# Residue replacements in a minibinder against a SocA-like Panacea domain

The target was a bacterial antitoxin SocA-like Panacea domain-containing protein.

Target sequence: MIQINQACDYIIFRLKVEGESQLNHLKLQKLLYYVQSWHLAFYGEPFFNGKFQAWVHGPVNRAIYNRFKDSKYMYTTINTSDLMEPEIVKTLDGDSKEHIDSVLEVYAGYSDTELEAKTHAETPWIDARKGYEPFQRCEVELDESTITRYYKARL

Starting binder sequence: MKKEDELSDLDKELIGAIKRAKENGYINSKQKNEFIKLIYSGKISKKEIYKKLEKFIGPLLKEYFDQDGVYEEIMKQ

Predicted complex (target, then binder):
Amino acid sequence: MIQINQACDYIIFRLKVEGESQLNHLKLQKLLYYVQSWHLAFYGEPFFNGKFQAWVHGPVNRAIYNRFKDSKYMYTTINTSDLMEPEIVKTLDGDSKEHIDSVLEVYAGYSDTELEAKTHAETPWIDARKGYEPFQRCEVELDESTITRYYKARL
Amino acid sequence: MKKEDELSDLDKELIGAIKRAKENGYINSKQKNEFIKLIYSGKISKKEIYKKLEKFIGPLLKEYFDQDGVYEEIMKQ
Repeated sequence: MIQINQACDYIIFRLKVEGESQLNHLKLQKLLYYVQSWHLAFYGEPFFNGKFQAWVHGPVNRAIYNRFKDSKYMYTTINTSDLMEPEIVKTLDGDSKEHIDSVLEVYAGYSDTELEAKTHAETPWIDARKGYEPFQRCEVELDESTITRYYKARL
Repeated sequence: MKKEDELSDLDKELIGAIKRAKENGYINSKQKNEFIKLIYSGKISKKEIYKKLEKFIGPLLKEYFDQDGVYEEIMKQ
């Protein structure tokens, strides 16, 4: 299990240093969610420490939100200056890189709003939102057993 | 009309809320396009765009923007 900030830095590096993909805070949150979710589906265990809450914006990790909250809104661009560990490619193990890369291959081509819409249509977010209005603030954590079952069924 | 690269971060937050309002049935496609056109025009303040959007969504729009401090920034406009 790695730290969520390591996964975050690796994604920023791959999309902003090695690629020319557009990346904002919202898209970063969705990519992190899918990295965690598919690891749960494949291996029955979390990839990194951290839970996702059922925000209006889809699944959001509070620690990553707090990392960016003083300088960025959800739609604000993420740049290489935002890296905490610029050498992440050298320090992250090969199996972890391979997992993140496989998720990015599937999801990184979608826009921020396309990824958000995907999560709004999926059971883990929908279940956590039960009893909430569409614009109502919600901090209910998505259930990891529900995440595991949902994405495992889609293998 | 503003170009996409001239949109502020707060413009983008309002556009996000407008798209979500359409997605959830608070506004139709024509209304969504009118709101987005208002933002690109720059003719009215973000505070006034918020007030217009609030008429369709209701008071929960404040709660939505309050979560990350965006509401206060919009009201300064």

Every structure and binding outcome described here was computed rather than measured.

## G16K

The first candidate, G16K, came out far behind the starting sequence in the prediction. The glycine in binder helix 1 had only grazed target Y75, whereas lysine formed a hydrogen bond to it and a salt bridge with target E116. Nearby contacts shifted, with binder D9 leaving target Y73 and T76 for Y75. Fitting a long side chain into a glycine's space may have cost more than the new bonds repaid.

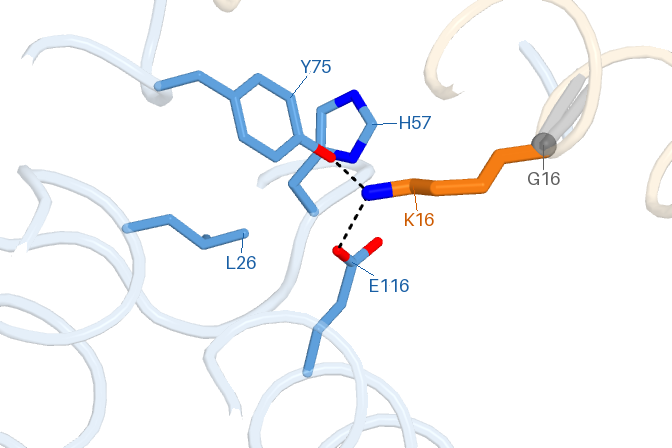
G16K near target Y75 and E116, with the old binder laid onto the new pose, the old side chain gray, the new one orange and target residues blue. The close-ups each come from a single predicted structure, whose polar contacts are dashed; some don't hold up in repeat predictions, and the text doesn't count them.

## A17L/E23W/I57W

The prediction put A17L/E23W/I57W far behind the parent sequence. Binder A17 in helix 1 had lightly touched target F135, I57 in helix 3 had rested against it, and E23 had no stable partner. The candidate could not be placed reliably on the target, so crowding around F135 was only a possible explanation, and no single replacement could be blamed.

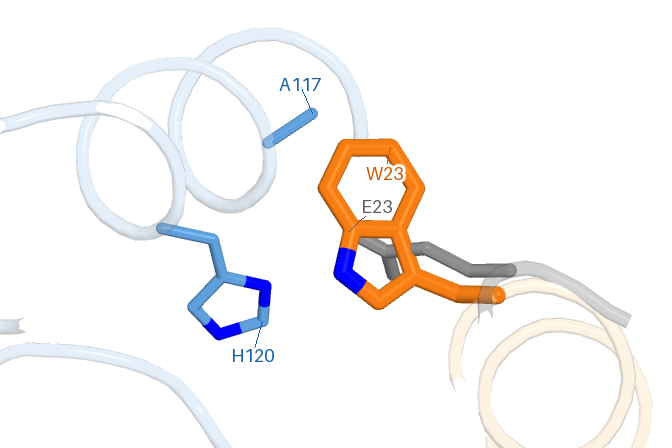
E23W near target A117 and H120, with the candidate laid onto the earlier design's pose.

## E13I/E63D/E73I

E13I/E63D/E73I came out about level and was not kept. In binder helix 1, I13 still touched target Y75 but lacked glutamate's hydrogen bonds to the backbone of M74 and Y75. Binder D63 in helix 4 preserved a bond to the target R137 backbone, while I73 in helix 5 made fuller contact with target Y73. Gains and losses may have cancelled.

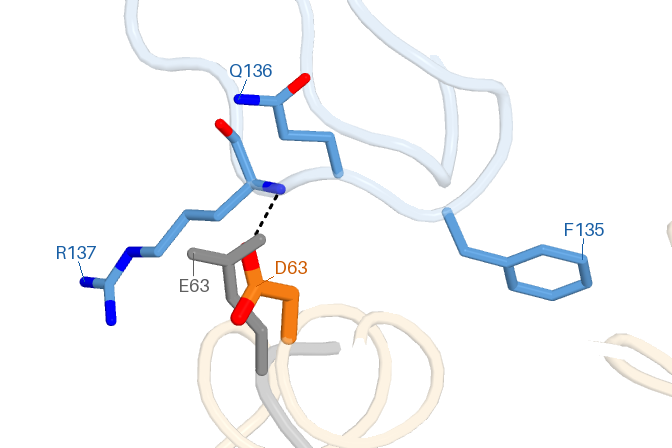
E63D beside target F135, Q136 and R137.

## Q67L

With Q67L, the candidate fell far behind in the prediction. The glutamine in binder helix 4 had lain against target W55 and R137, its backbone hydrogen-bonded to target Y65. Leucine retained only the R137 contact, suggesting that this site suited glutamine's longer reach and polar tip.

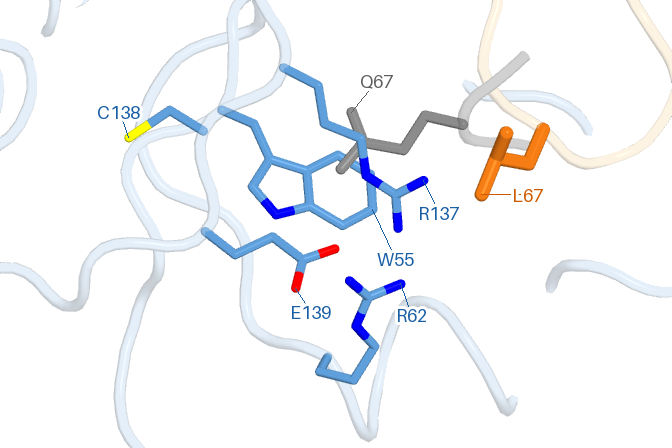
Q67L with target W55, R137 and C138.

## V70R

V70R came out ahead in the prediction and became the parent sequence. Both side chains, projecting from binder helix 5, lay against target Y73. Elsewhere, binder K19 gained a hydrogen bond to target T113, while binder D9, L10 and E13 lost their contacts with Y73. Arginine can lie favorably along an aromatic ring, but these mixed changes did not establish the cause.

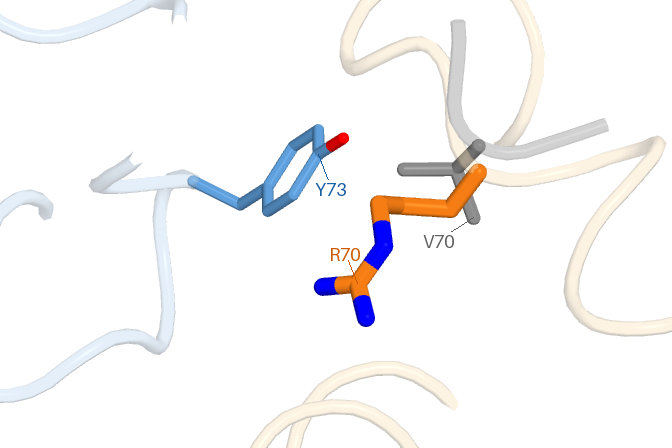
V70R next to target Y73.

## R20I

The R20I candidate moved ahead of its parent in the prediction and was carried forward. In the parent model, this helix 1 arginine had sat among target V56, H120, W125 and F135, making hydrogen bonds but approaching the positively charged target R129. Isoleucine gave up the bonds and kept contact with V56, H120 and F135. A neutral, hydrophobic side chain probably suited these largely nonpolar surroundings while relieving the repulsion.

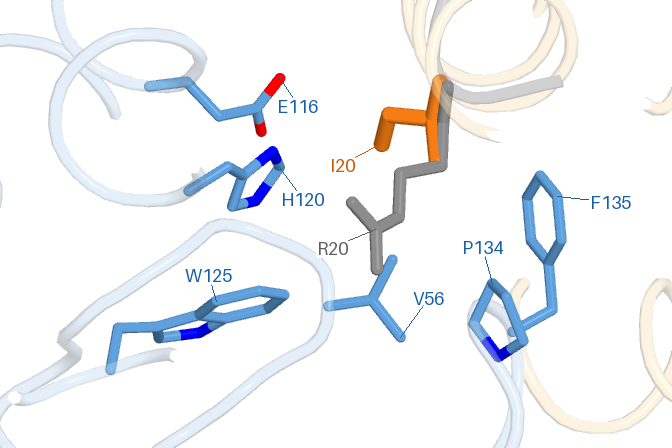
R20I among target V56, H120, W125 and F135.

## Y64F

Y64F left the prediction essentially unchanged, and tyrosine stayed. From binder helix 4, either ring nestled against target V56, H57 and F135, although phenylalanine could not form the hydrogen bond to H57. The fit of the ring therefore seemed more important than its hydroxyl group.

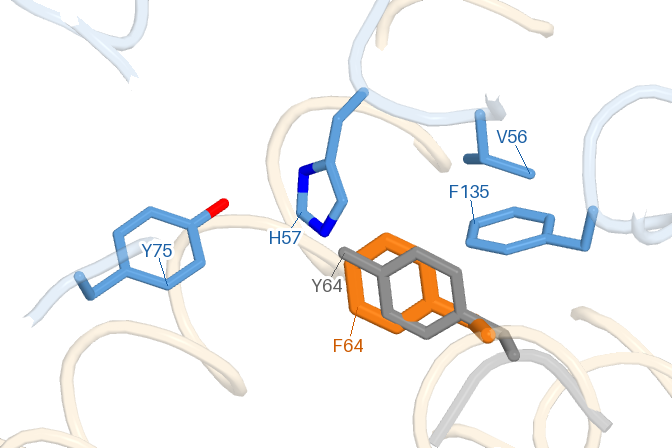
Y64F beside target V56, H57 and F135.

## K12R

K12R finished roughly even with the parent sequence and was not adopted. Lysine and arginine in binder helix 1 both leaned on target Y75. Each offered a long, positively charged side chain, and arginine found no additional partner.

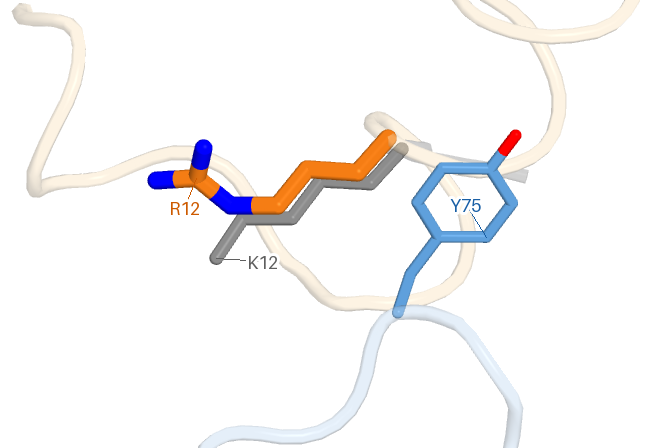
K12R alongside target Y75.

## Y64W

The prediction placed Y64W far behind. Tryptophan kept the contacts with target V56, H57 and F135 and reached Y75, but lost the hydrogen bond to H57. Phenylalanine had lost that bond without penalty, so bulk was the likelier problem. Consistent with this, binder I20 parted from target V56, and binder L60 from target Q136.

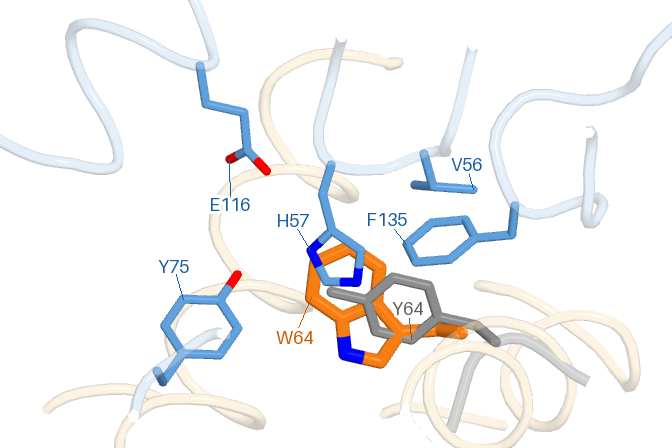
Y64W among target V56, H57, Y75 and F135.

## N24F/L60Y/D68T

Together, N24F/L60Y/D68T came out ahead in the prediction, and all three entered the parent sequence. In binder helix 1, asparagine had touched only target P134, whereas F24 spanned H120, P134 and F135. In helix 4, Y60 kept leucine's contacts with target E133, F135 and Q136. Binder T68 rested against target Y65 and bonded to it through the backbone, replacing aspartate's hydrogen bond, while binder Q67 lost its own bond to Y65. Broader coverage of the target's rings plausibly helped, though this candidate alone could not apportion the gain.

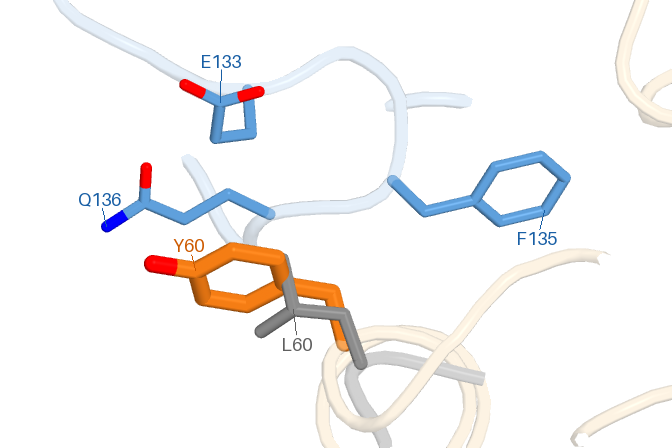
L60Y with target E133, F135 and Q136.

## A17Y/Y64M/Q67D

A17Y/Y64M/Q67D trailed the new parent by a wide margin in the prediction. Binder Y17 gained a hydrogen bond to target H57, and M64 touched the same residues as tyrosine without bonding to H57. Binder D67 formed a salt bridge with target R137 but surrendered glutamine's contact with W55 and bond to the C138 backbone. Binder L61 also lost target F135, and E63 its bond to R137. The new polar interactions apparently failed to offset a disturbed fit, with each replacement's share unknown.

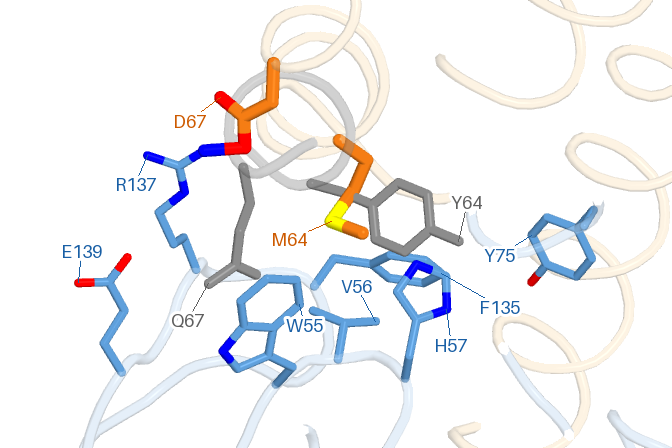
Y64M and Q67D near target W55, H57, F135 and R137.

## E73L

E73L made little difference to the prediction and was set aside. The glutamate in binder helix 5 had touched and hydrogen-bonded to target Y73, while leucine made no lasting contact. That interaction appeared dispensable.

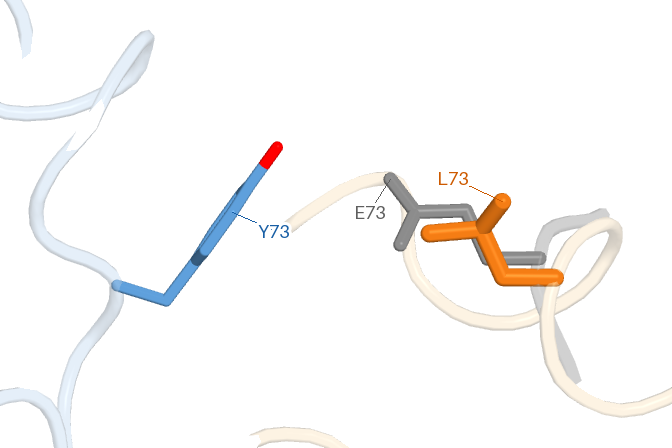
Binder replacement E73L near target Y73.

## K12M/E13I/Y26F

The K12M/E13I/Y26F candidate came out behind in the prediction. Binder M12 still met target Y75, and F26, in a binder loop, still met target P134 and F135. The clearest loss was at binder I13, which only brushed Y75, where glutamate had contacted the target loop from Y73 to Y75 and bonded to its backbone. This may have contributed, but E13I had also appeared in a level candidate, so its own cost remained uncertain.

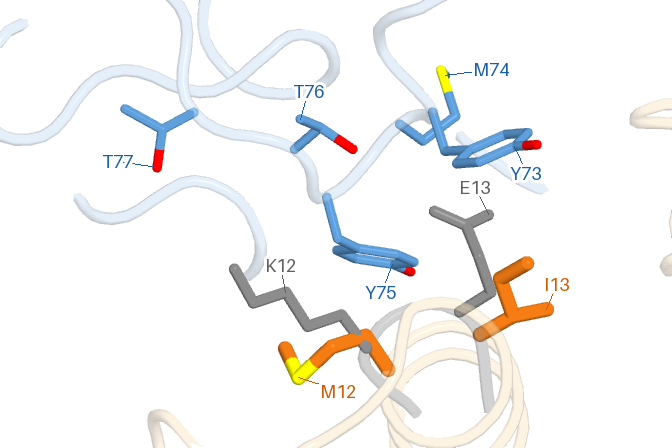
E13I and K12M beside target Y73, M74 and Y75.

## F24H

On its own, F24H put the candidate behind in the prediction. Histidine touched only target P134, as the original asparagine had, giving up H120 and F135. This supported the inference that a hydrophobic ring at binder position 24 covered the patch better than a smaller, more polar side chain.

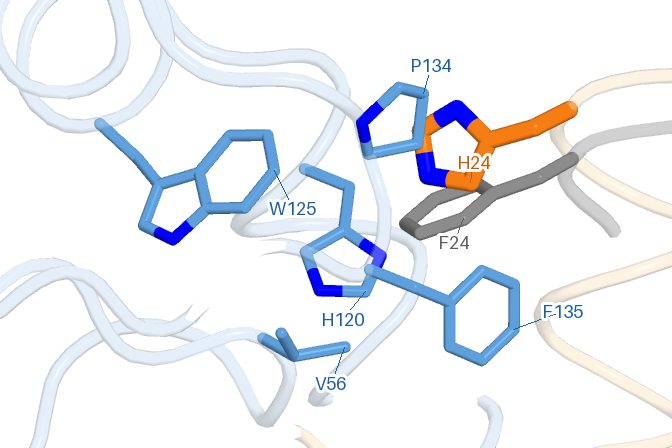
F24H near target H120, P134 and F135.

## R70L

R70L came out on a par with the parent sequence, which kept its arginine. Leucine also lay against target Y73, although binder D9 lost its hydrogen bond to target T76. Positive charge thus seemed unnecessary at position 70, and arginine's earlier advantage over valine may have reflected its longer reach.

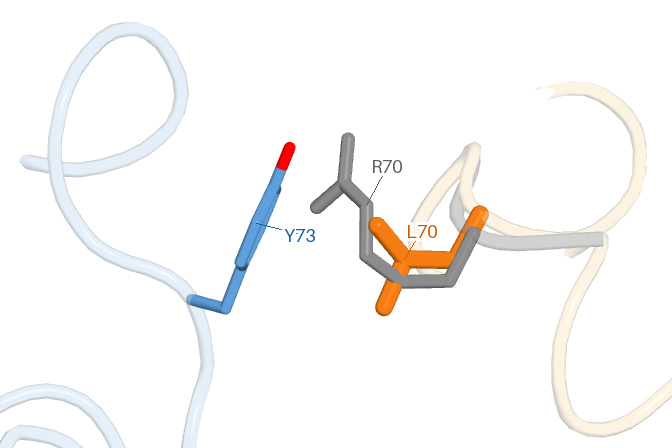
R70L next to target Y73.

## I57Y

A large drop in the prediction left I57Y behind its parent. Tyrosine in binder helix 3 still touched target F135, but binder L61 lost its contact with that ring, and binder Y64 its hydrogen bond to target H57. The larger side chain probably disturbed its neighbors, a reading also compatible with the earlier candidate containing I57W.

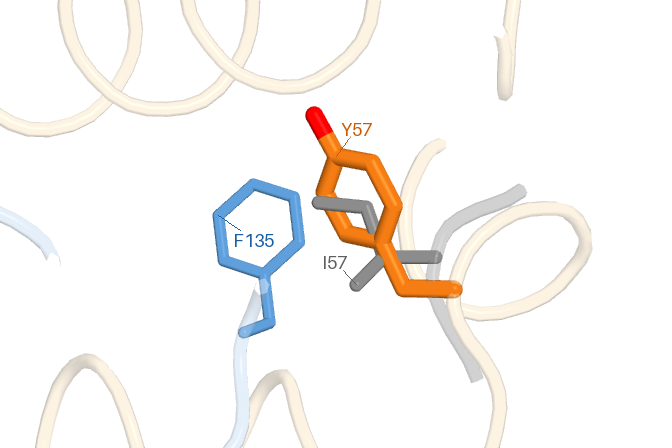
I57Y beside target F135.

## K19R/I20F/R70L

The prediction scarcely separated K19R/I20F/R70L from the parent sequence, which was retained. Binder R19, like lysine, only skimmed target T113, and L70 stayed against target Y73. Binder F20 added target H57 and H120 to isoleucine's contacts with V56, E116 and F135, but binder E23 no longer rested on target A117 and H120. Position 20 seemed to tolerate a larger hydrophobic group, at least in this combination.

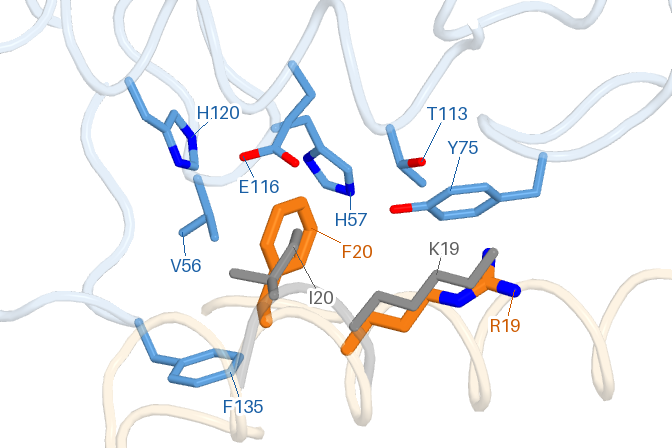
I20F and K19R among target V56, H57, T113, H120 and F135.

## D9L

D9L came out behind in the prediction. The aspartate in binder helix 1 had contacted target Y73 and T76 and hydrogen-bonded to T76, whereas leucine made only glancing contact with Y75 and T76. The R70L candidates had lost that bond without falling behind, so the broader loss of fit against this loop was the likelier cause.

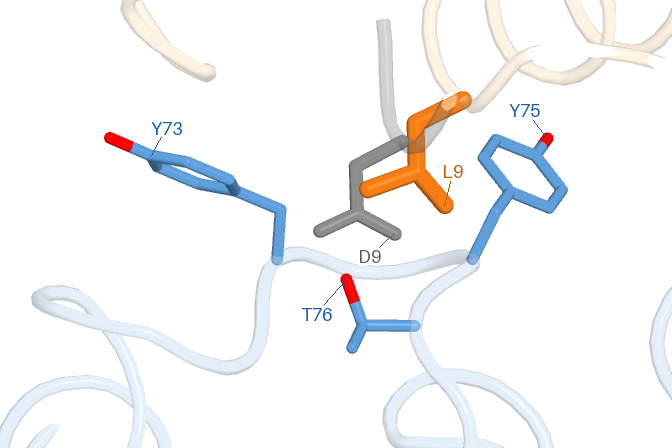
D9L near target Y73, Y75 and T76.

## The resulting design

The best design combined R20I/N24F/L60Y/D68T/V70R. It came out far ahead of the starting sequence in the prediction, and its interface was modelled with confidence.

Final binder sequence: MKKEDELSDLDKELIGAIKIAKEFGYINSKQKNEFIKLIYSGKISKKEIYKKLEKFIGPYLKEYFDQTGRYEEIMKQ

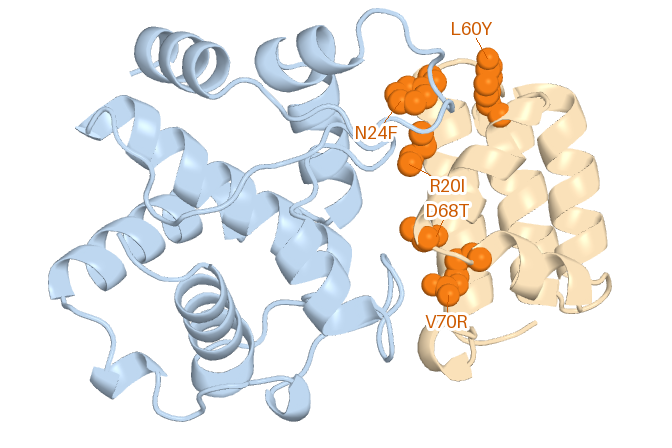
The whole final complex, with the target pale blue, the binder pale orange and side chains that differ from the start as orange spheres.

## What the predictions favored

The predictions favored a close-fitting, largely hydrophobic surface around target F135, supplied by binder I20, A21, F24, Y26, I57, Y60, L61 and Y64. Position 20 did better with isoleucine than arginine, and position 24 with phenylalanine than histidine. Position 64 accepted either tyrosine or phenylalanine against target V56 and H57.

Around this center, the preferred contacts were more polar. Binder Q67 reached target W55, R137 and C138, with binder E63 and T68 bonding nearby. Binder D9 and, less certainly, E13 suited the target loop from Y73 to T76. At binder position 70, arginine or leucine served about equally against target Y73, while binder positions 12 and 73 tolerated the single replacements tried.

The changes to avoid were added bulk at apparently tight sites, as in G16K, I57Y and Y64W, and leucine in place of the polar D9 or Q67. New hydrogen bonds and salt bridges did not ensure better predicted binding when the surrounding fit was disturbed.